Scientist: The target is a YfbU family protein from Pseudomonadota: MKLSDGEKIIILMLTELHQKLQVDSEMEPDFLRSAIFNDMLWGIRWKYSGIPFSDAEDPEIVREVLDILDMWSCIERSYARLDSSGKESIKQCLGVLGDSPRFQGFDGNNESEYVGTALFLVNELERFVEFKGRGFNCHYPSIDMHRRMLSAFEQLRRKFTSAELSADQLLTILHEQIDPSNREARHST

The starting minibinder is: MNGLGKAIKDIGSNAKDIDYAIKDLKQQAEMAKIPADATKDKKKKKELEDLAKDYLEEVKELEKAKN

Folding the sequences together gives this model.
Amino acid sequence: MKLSDGEKIIILMLTELHQKLQVDSEMEPDFLRSAIFNDMLWGIRWKYSGIPFSDAEDPEIVREVLDILDMWSCIERSYARLDSSGKESIKQCLGVLGDSPRFQGFDGNNESEYVGTALFLVNELERFVEFKGRGFNCHYPSIDMHRRMLSAFEQLRRKFTSAELSADQLLTILHEQIDPSNREARHST
Amino acid sequence: MNGLGKAIKDIGSNAKDIDYAIKDLKQQAEMAKIPADATKDKKKKKELEDLAKDYLEEVKELEKAKN
């Protein structure tokens, strides 16, 4: 979805009138304003799926953030269901990074559009509500790590249709975050 | 400093379990060290190492709160 500057101003003024007049509408003024102020206009199509908007592709970053959040949701859920033997085997291989692995977010300084997209998905569109209340700003470069993990995750999902990951599958994915020597060997050429 | 220090403390204070928050902060510190070890930029390296130290300092504060 694209809006001209004039259309944005008109919508913002209409949302203010709706709030002041206490209009009972399915169109939520606070959401529409948030979508405009955060430049998340694709979210309007998601929120109001009953409106026959023109078919438009979401920005590529939205798909990437969705895939990263879906991967981390699966990682956390699968880890929580492991028995103590499976959890201990991951911890022995990965140390601190294998001890209750959690989504830490993105770099708010250099990856701010990823932080903003994740916040909008979770707080405004109420997707992945298990991440609600977390800080999504980890303050360190993260996107290359998430992409390496996602590559391993997608390869496993093609071969296995289970909703939950085994301990060995989790270890394969989580290993992509803590082996910088293998990363340097891959990228040194 | 106030923005980063507040974000670190918000992670710790929003956790329902102090042990869970400690594990989370230790993990954050390790995640910051990975790009710190990879970068050739001495300024960026020091910033990331200082970030890891800030996470571990909050761990110490939470460990005191368990007493």

All structures and outcomes here are computed predictions, with no experimental confirmation.

With p.Leu51Met, does the binder still hold onto the target as well as before?

Colleague: No, it is predicted to hold less well. Leu51, in binder helix 3, rests against target His139 and Tyr140. Methionine yields no reliable placement, so the cause is unclear. Leucine stays.

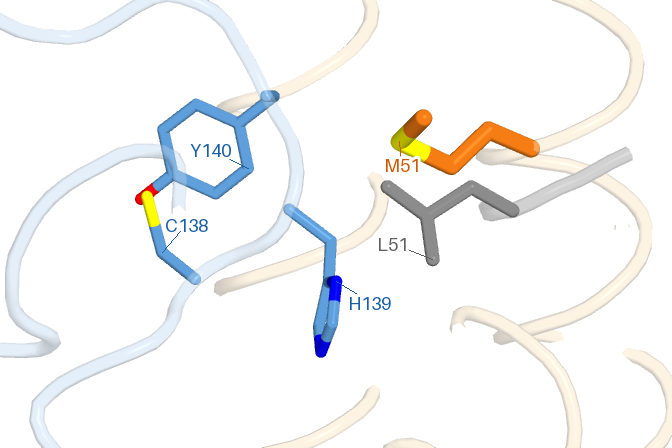
The p.Leu51Met substitution, old side chain gray and new orange, with target Cys138, His139 and Tyr140 in blue. Here and below, any dashes link polar atoms that lie close in one sampled model; a bond that most other predictions lack is treated as absent in the text.

Scientist: Would p.Ala7Glu, in helix 1, loosen its grip?

Colleague: No, the modelled grip tightens. Alanine only grazes target His139, whereas glutamate hydrogen-bonds to it, so a longer polar side chain may suit this spot. This becomes the running best.

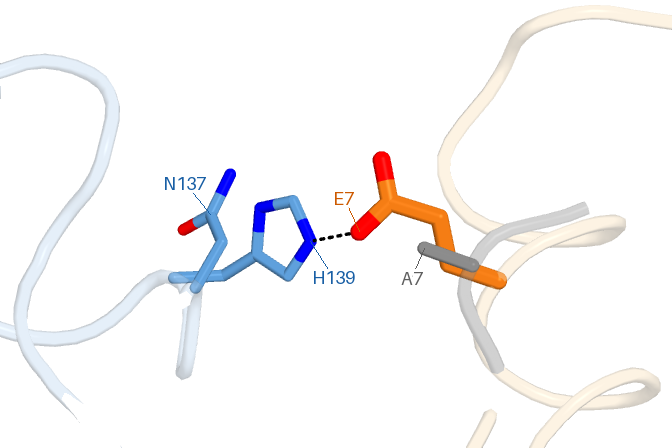
The p.Ala7Glu substitution beside target Asn137 and His139.

Scientist: Will the target be bound less tightly after p.Tyr20Gln, in helix 2?

Colleague: No, far more tightly, by prediction. Tyrosine just brushes target Ser100. Glutamine hydrogen-bonds to that residue's backbone and lies against target Arg102, while binder Ala32 meets target Tyr140. A flexible side chain probably fits this loop better. It carries forward.

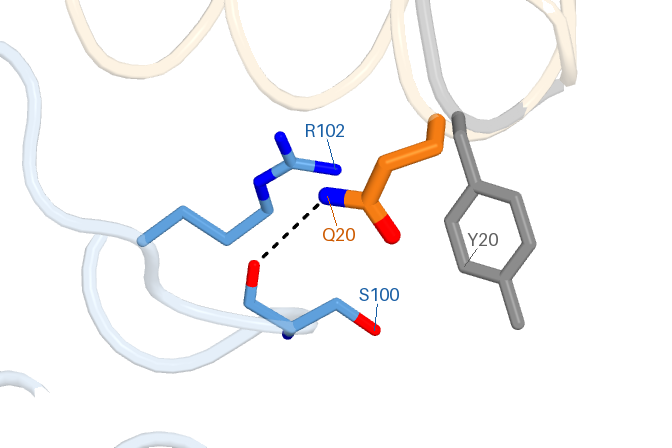
The p.Tyr20Gln substitution beside target Ser100 and Arg102.

Scientist: Tell me plainly whether p.Leu4His helps or harms.

Colleague: Neither, really, in the prediction. Leucine in helix 1 touches target His139 and histidine has no lasting partner, suggesting that contact is dispensable. The running best keeps leucine.

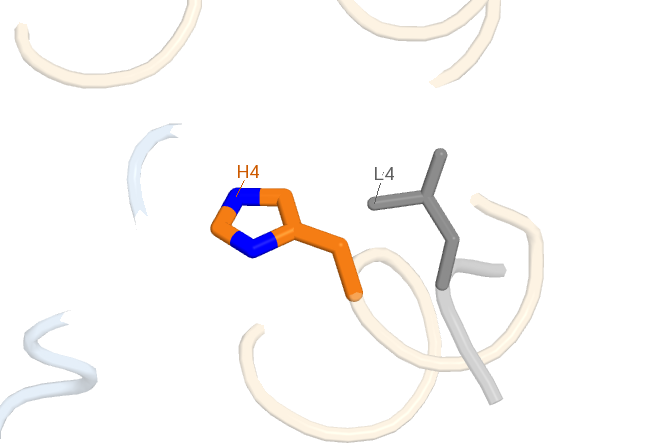
The p.Leu4His substitution, with the old binder laid onto the new pose.

Scientist: Does the p.Gln28Arg variant hold on as well as the running best?

Colleague: No, its predicted hold is far weaker. Glutamine in helix 2 hydrogen-bonds to target Gln104 and sits against it and Tyr140. Here the binder adopts a different pose, leaving arginine without a steady contact. The contacts don't explain that shift. Glutamine stays.

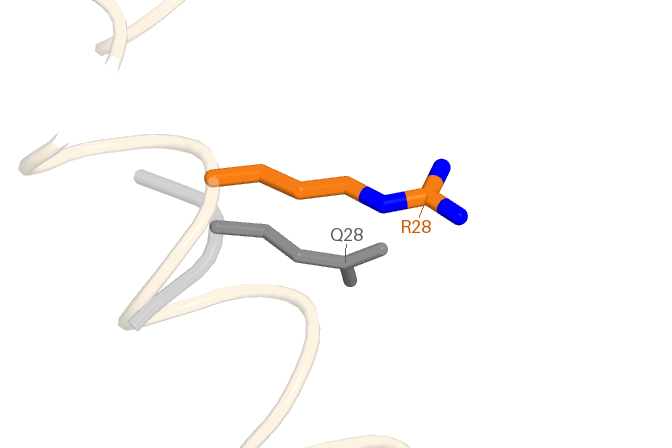
The p.Gln28Arg substitution, with the old binder laid onto the new pose.

Scientist: Would combining p.Glu7Leu, p.Gln27Phe and p.Glu30Ser cost grip?

Colleague: Yes, a great deal of predicted grip. No dependable complex emerges. Previously, binder Glu7 bonded to target His139, binder Gln27 to the backbone of target Asp99, Ser100 and Arg102, and binder Glu30 touched target Leu97. Leucine and phenylalanine side chains cannot form those hydrogen bonds, but no single substitution can be blamed. All are dropped.

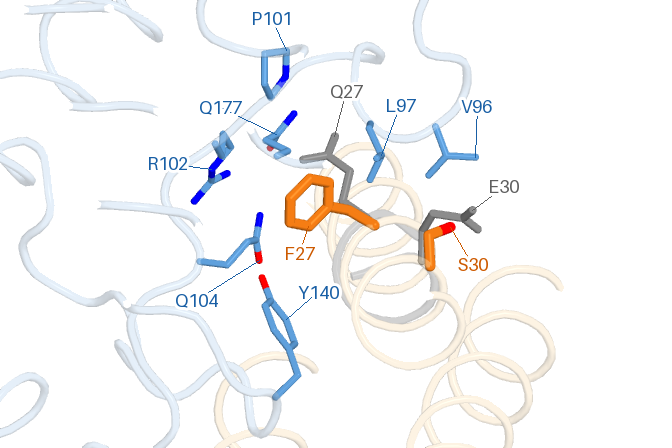
The p.Gln27Phe and p.Glu30Ser substitutions near target Val96, Leu97, Arg102 and Gln104.

Scientist: Will binding be less tight after p.Gln27Lys alone?

Colleague: Yes, much less, as modelled. Lysine trades glutamine's backbone bonds for a hydrogen bond to target Gln177 and contact with target Leu97 and Gln104. Binder Gln28, Met31 and Ala32, along the same helix, lose contacts too. Glutamine's amide both donates and accepts hydrogen bonds, which probably suits that backbone, whereas lysine only donates. Glutamine remains.

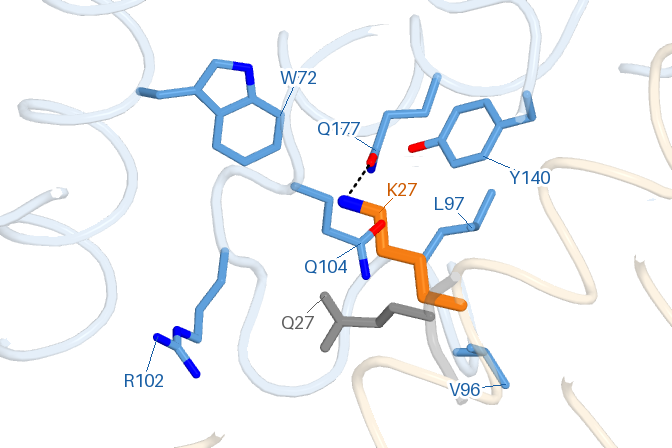
The p.Gln27Lys substitution near target Val96, Leu97, Gln104 and Gln177.

Scientist: Does p.Gln20Asp help or harm?

Colleague: It harms predicted binding greatly. Aspartate loses glutamine's contacts with target Ser100 and Arg102, and binder Asp24 loses its salt bridge to that arginine. Despite its complementary charge, aspartate may be too short. It is discarded.

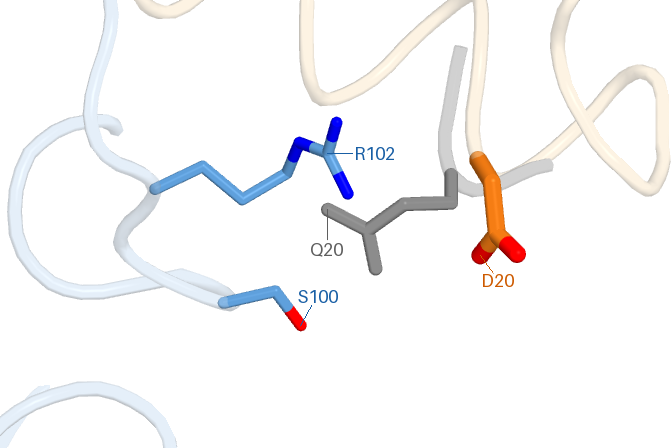
The p.Gln20Asp substitution with target Ser100 and Arg102.

Scientist: With p.Gln28Arg, p.Pro35Val and p.Asp54Glu together, does the binder hold as well?

Colleague: Yes, and even better, by prediction. Arginine keeps glutamine's contacts and adds hydrogen bonds to the backbone of target Gln104, Gly135 and Asn137. Valine touches target Pro141 as proline did, binder Ala38 now meets target Asp179, and position 54, in helix 3, still has no steady partner.

Arginine alone fared badly, so context matters. Perhaps removing proline lets helix 2 seat it, but this step doesn't isolate that. All three enter the running best.

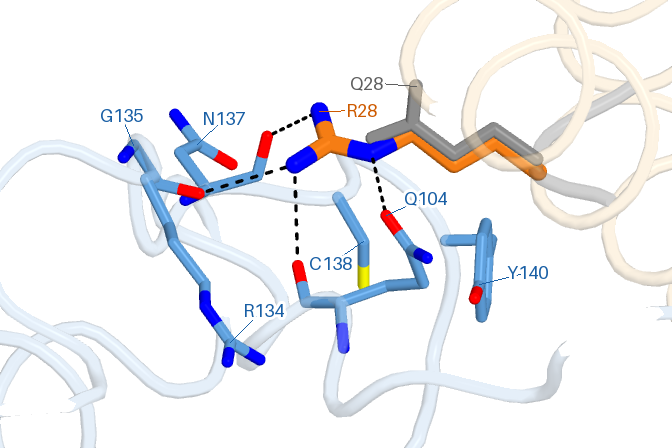
The p.Gln28Arg substitution among target Gln104, Gly135, Asn137 and Tyr140.

Scientist: Would the p.Ile34Phe variant lose grip?

Colleague: No, its computed grip stays about the same. Phenylalanine, in helix 2, keeps isoleucine's contact with target Ile178 and backbone bond to target Asn182. Its larger ring adds packing against target Leu97 and Asn182 without evident benefit. Isoleucine stays.

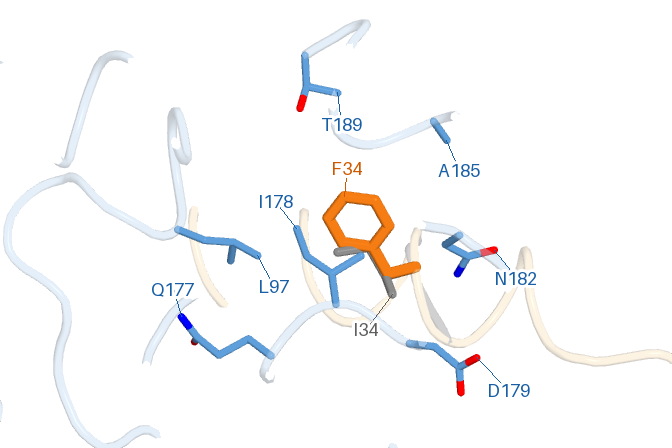
The p.Ile34Phe substitution near target Leu97, Ile178 and Asn182.

Scientist: Will the target be held less tightly after p.Lys23Tyr, p.Val35Leu and p.Asp37Leu, all in helix 2?

Colleague: No, about equally tightly, as predicted. Tyrosine gives up lysine's salt bridge to target Asp99 but lies against it and Ser100. Binder Leu35 also reaches target Tyr140, and position 37 still only skims target Asn182. Binder Glu7 changes partners and binder Gln20 loses its hydrogen bond. Gains and losses may cancel, and none of the substitutions is kept.

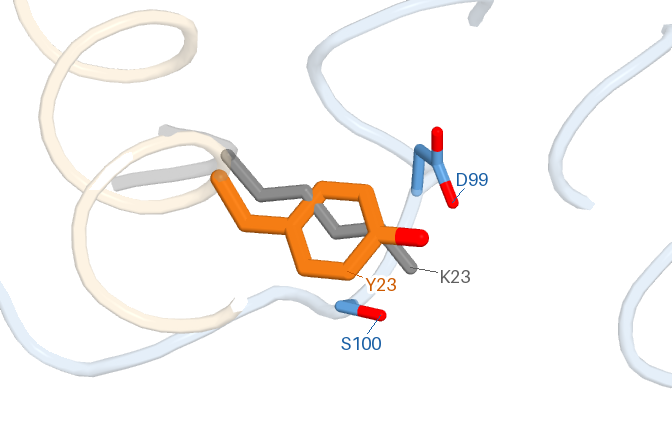
The p.Lys23Tyr substitution beside target Asp99 and Ser100.

Scientist: Plainly, do p.Arg28His, p.Glu30Arg and p.Leu48Glu together help or harm?

Colleague: They severely harm predicted binding, leaving no trustworthy pose. Histidine may be too short for arginine's bonding network, position 30 reverses charge beside target Val96 and Leu97, and glutamate puts a charge where leucine in helix 3 covered target Tyr140. Any could contribute, and the running best stands.

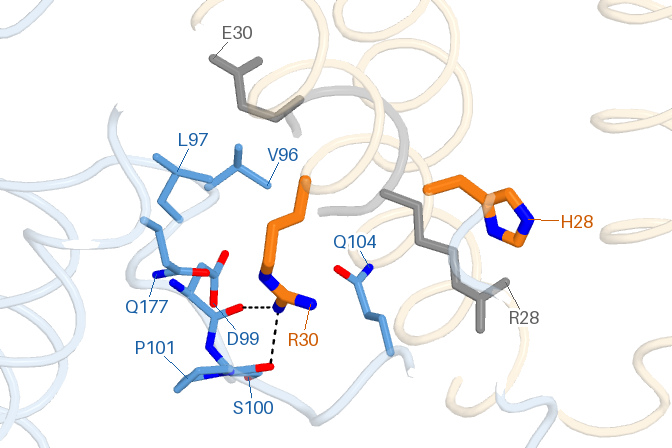
The p.Glu30Arg and p.Arg28His substitutions near target Val96, Leu97 and Gln104.

Scientist: Does the hold survive p.Glu7Leu, p.Gln20Arg and p.Ala32Leu?

Colleague: It is predicted to weaken. The hydrogen bonds from positions 7 and 20 disappear, and the new arginine sits near the likewise positive target Arg102. Binder Leu32 presses against target His139 and Tyr140, where alanine hardly reached, but binder Ile34, Val35 and Ala38 lose their contacts. The added bulk might lift that stretch away, though the effects are entangled. Nothing carries forward.

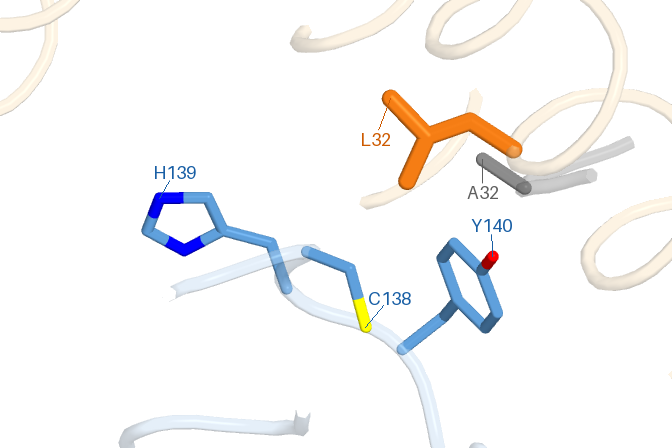
The p.Ala32Leu substitution beside target Cys138, His139 and Tyr140.

Scientist: Would p.Gln20Met, p.Met31Gln and p.Leu51Phe loosen the grip?

Colleague: Yes, the modelled grip loosens. Binder Met31 nestles among target Leu97, Tyr140, Met145 and Gln177. Glutamine bonds to that Gln177 but loses Met145, and may be too polar for this largely hydrophobic patch. However, position 20 also loses its hydrogen bond and position 51 loses target Tyr140, so the cause is uncertain. The set is dropped.

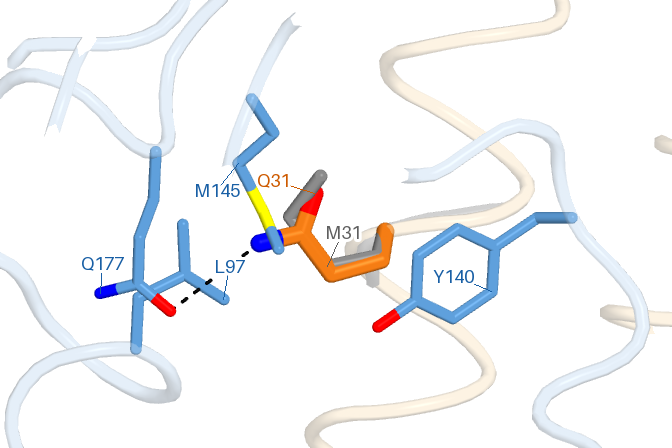
The p.Met31Gln substitution among target Leu97, Tyr140, Met145 and Gln177.

Scientist: Will binding be less tight after p.Val35Ile?

Colleague: No, it is expected to be about equal. Both residues touch target Pro141, and isoleucine's extra carbon adds target Tyr140, apparently to little effect. Valine stays.

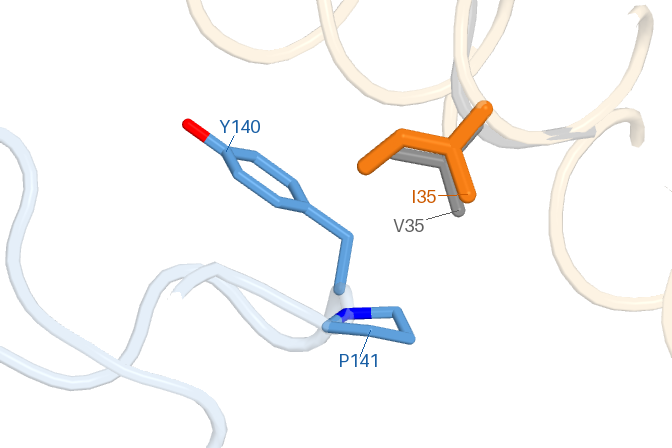
The p.Val35Ile substitution beside target Tyr140 and Pro141.

Scientist: Does p.Gln20Arg alone help or harm?

Colleague: Neither, really, by prediction. Arginine loses the bond to target Ser100 but still lies against target Arg102, despite their like charges. Binder Glu7 also loses its bond to target His139. Neither bond seems essential here, and reach may matter more than charge at position 20. Glutamine stays.

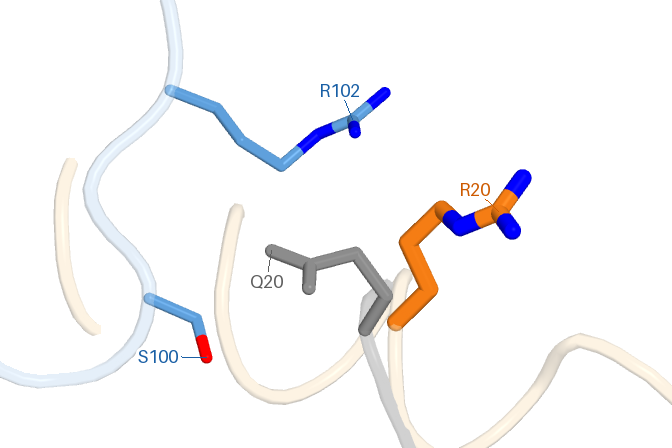
The p.Gln20Arg substitution beside target Ser100 and Arg102.

Scientist: Which design is best overall?

Colleague: The one with p.Ala7Glu, p.Tyr20Gln, p.Gln28Arg, p.Pro35Val and p.Asp54Glu. It has a confidently modelled interface and is predicted to bind far better than the start.

Its sequence is: MNGLGKEIKDIGSNAKDIDQAIKDLKQRAEMAKIVADATKDKKKKKELEDLAKEYLEEVKELEKAKN

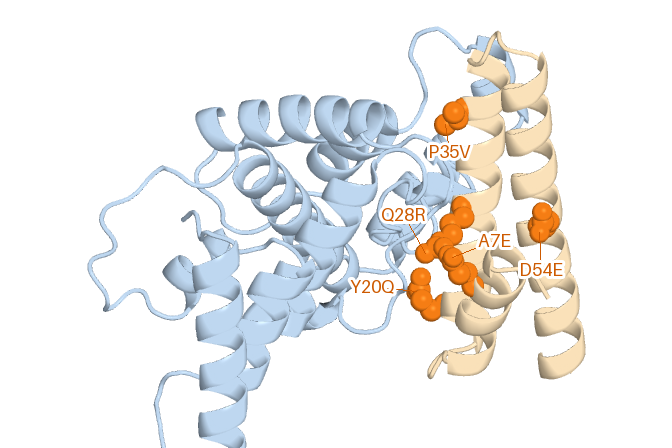
The final complex, target pale blue and binder pale orange, with side chains that differ from the start as orange spheres.

Scientist: What does this target want from a binder?

Colleague: The predictions favor a helix 2 whose polar side chains reach the target's loop backbone: binder Gln20, Gln27 and Arg28, the last favored only alongside Val35 and Glu54. Binder Lys23 and Asp24 add salt bridges to target Asp99 and Arg102, respectively, and binder Glu7 offers a polar partner near target His139.

They also favor hydrophobic side chains at binder positions 31, 34, 35, 48 and 51, covering target Leu97, Tyr140, Pro141 and Ile178, though extra bulk at 34 or 35 gains nothing. They argue against aspartate at 20, lysine at 27 and methionine at 51. Less certainly, since these came in combinations, they discourage glutamine at 31, leucine at 32 and glutamate at 48.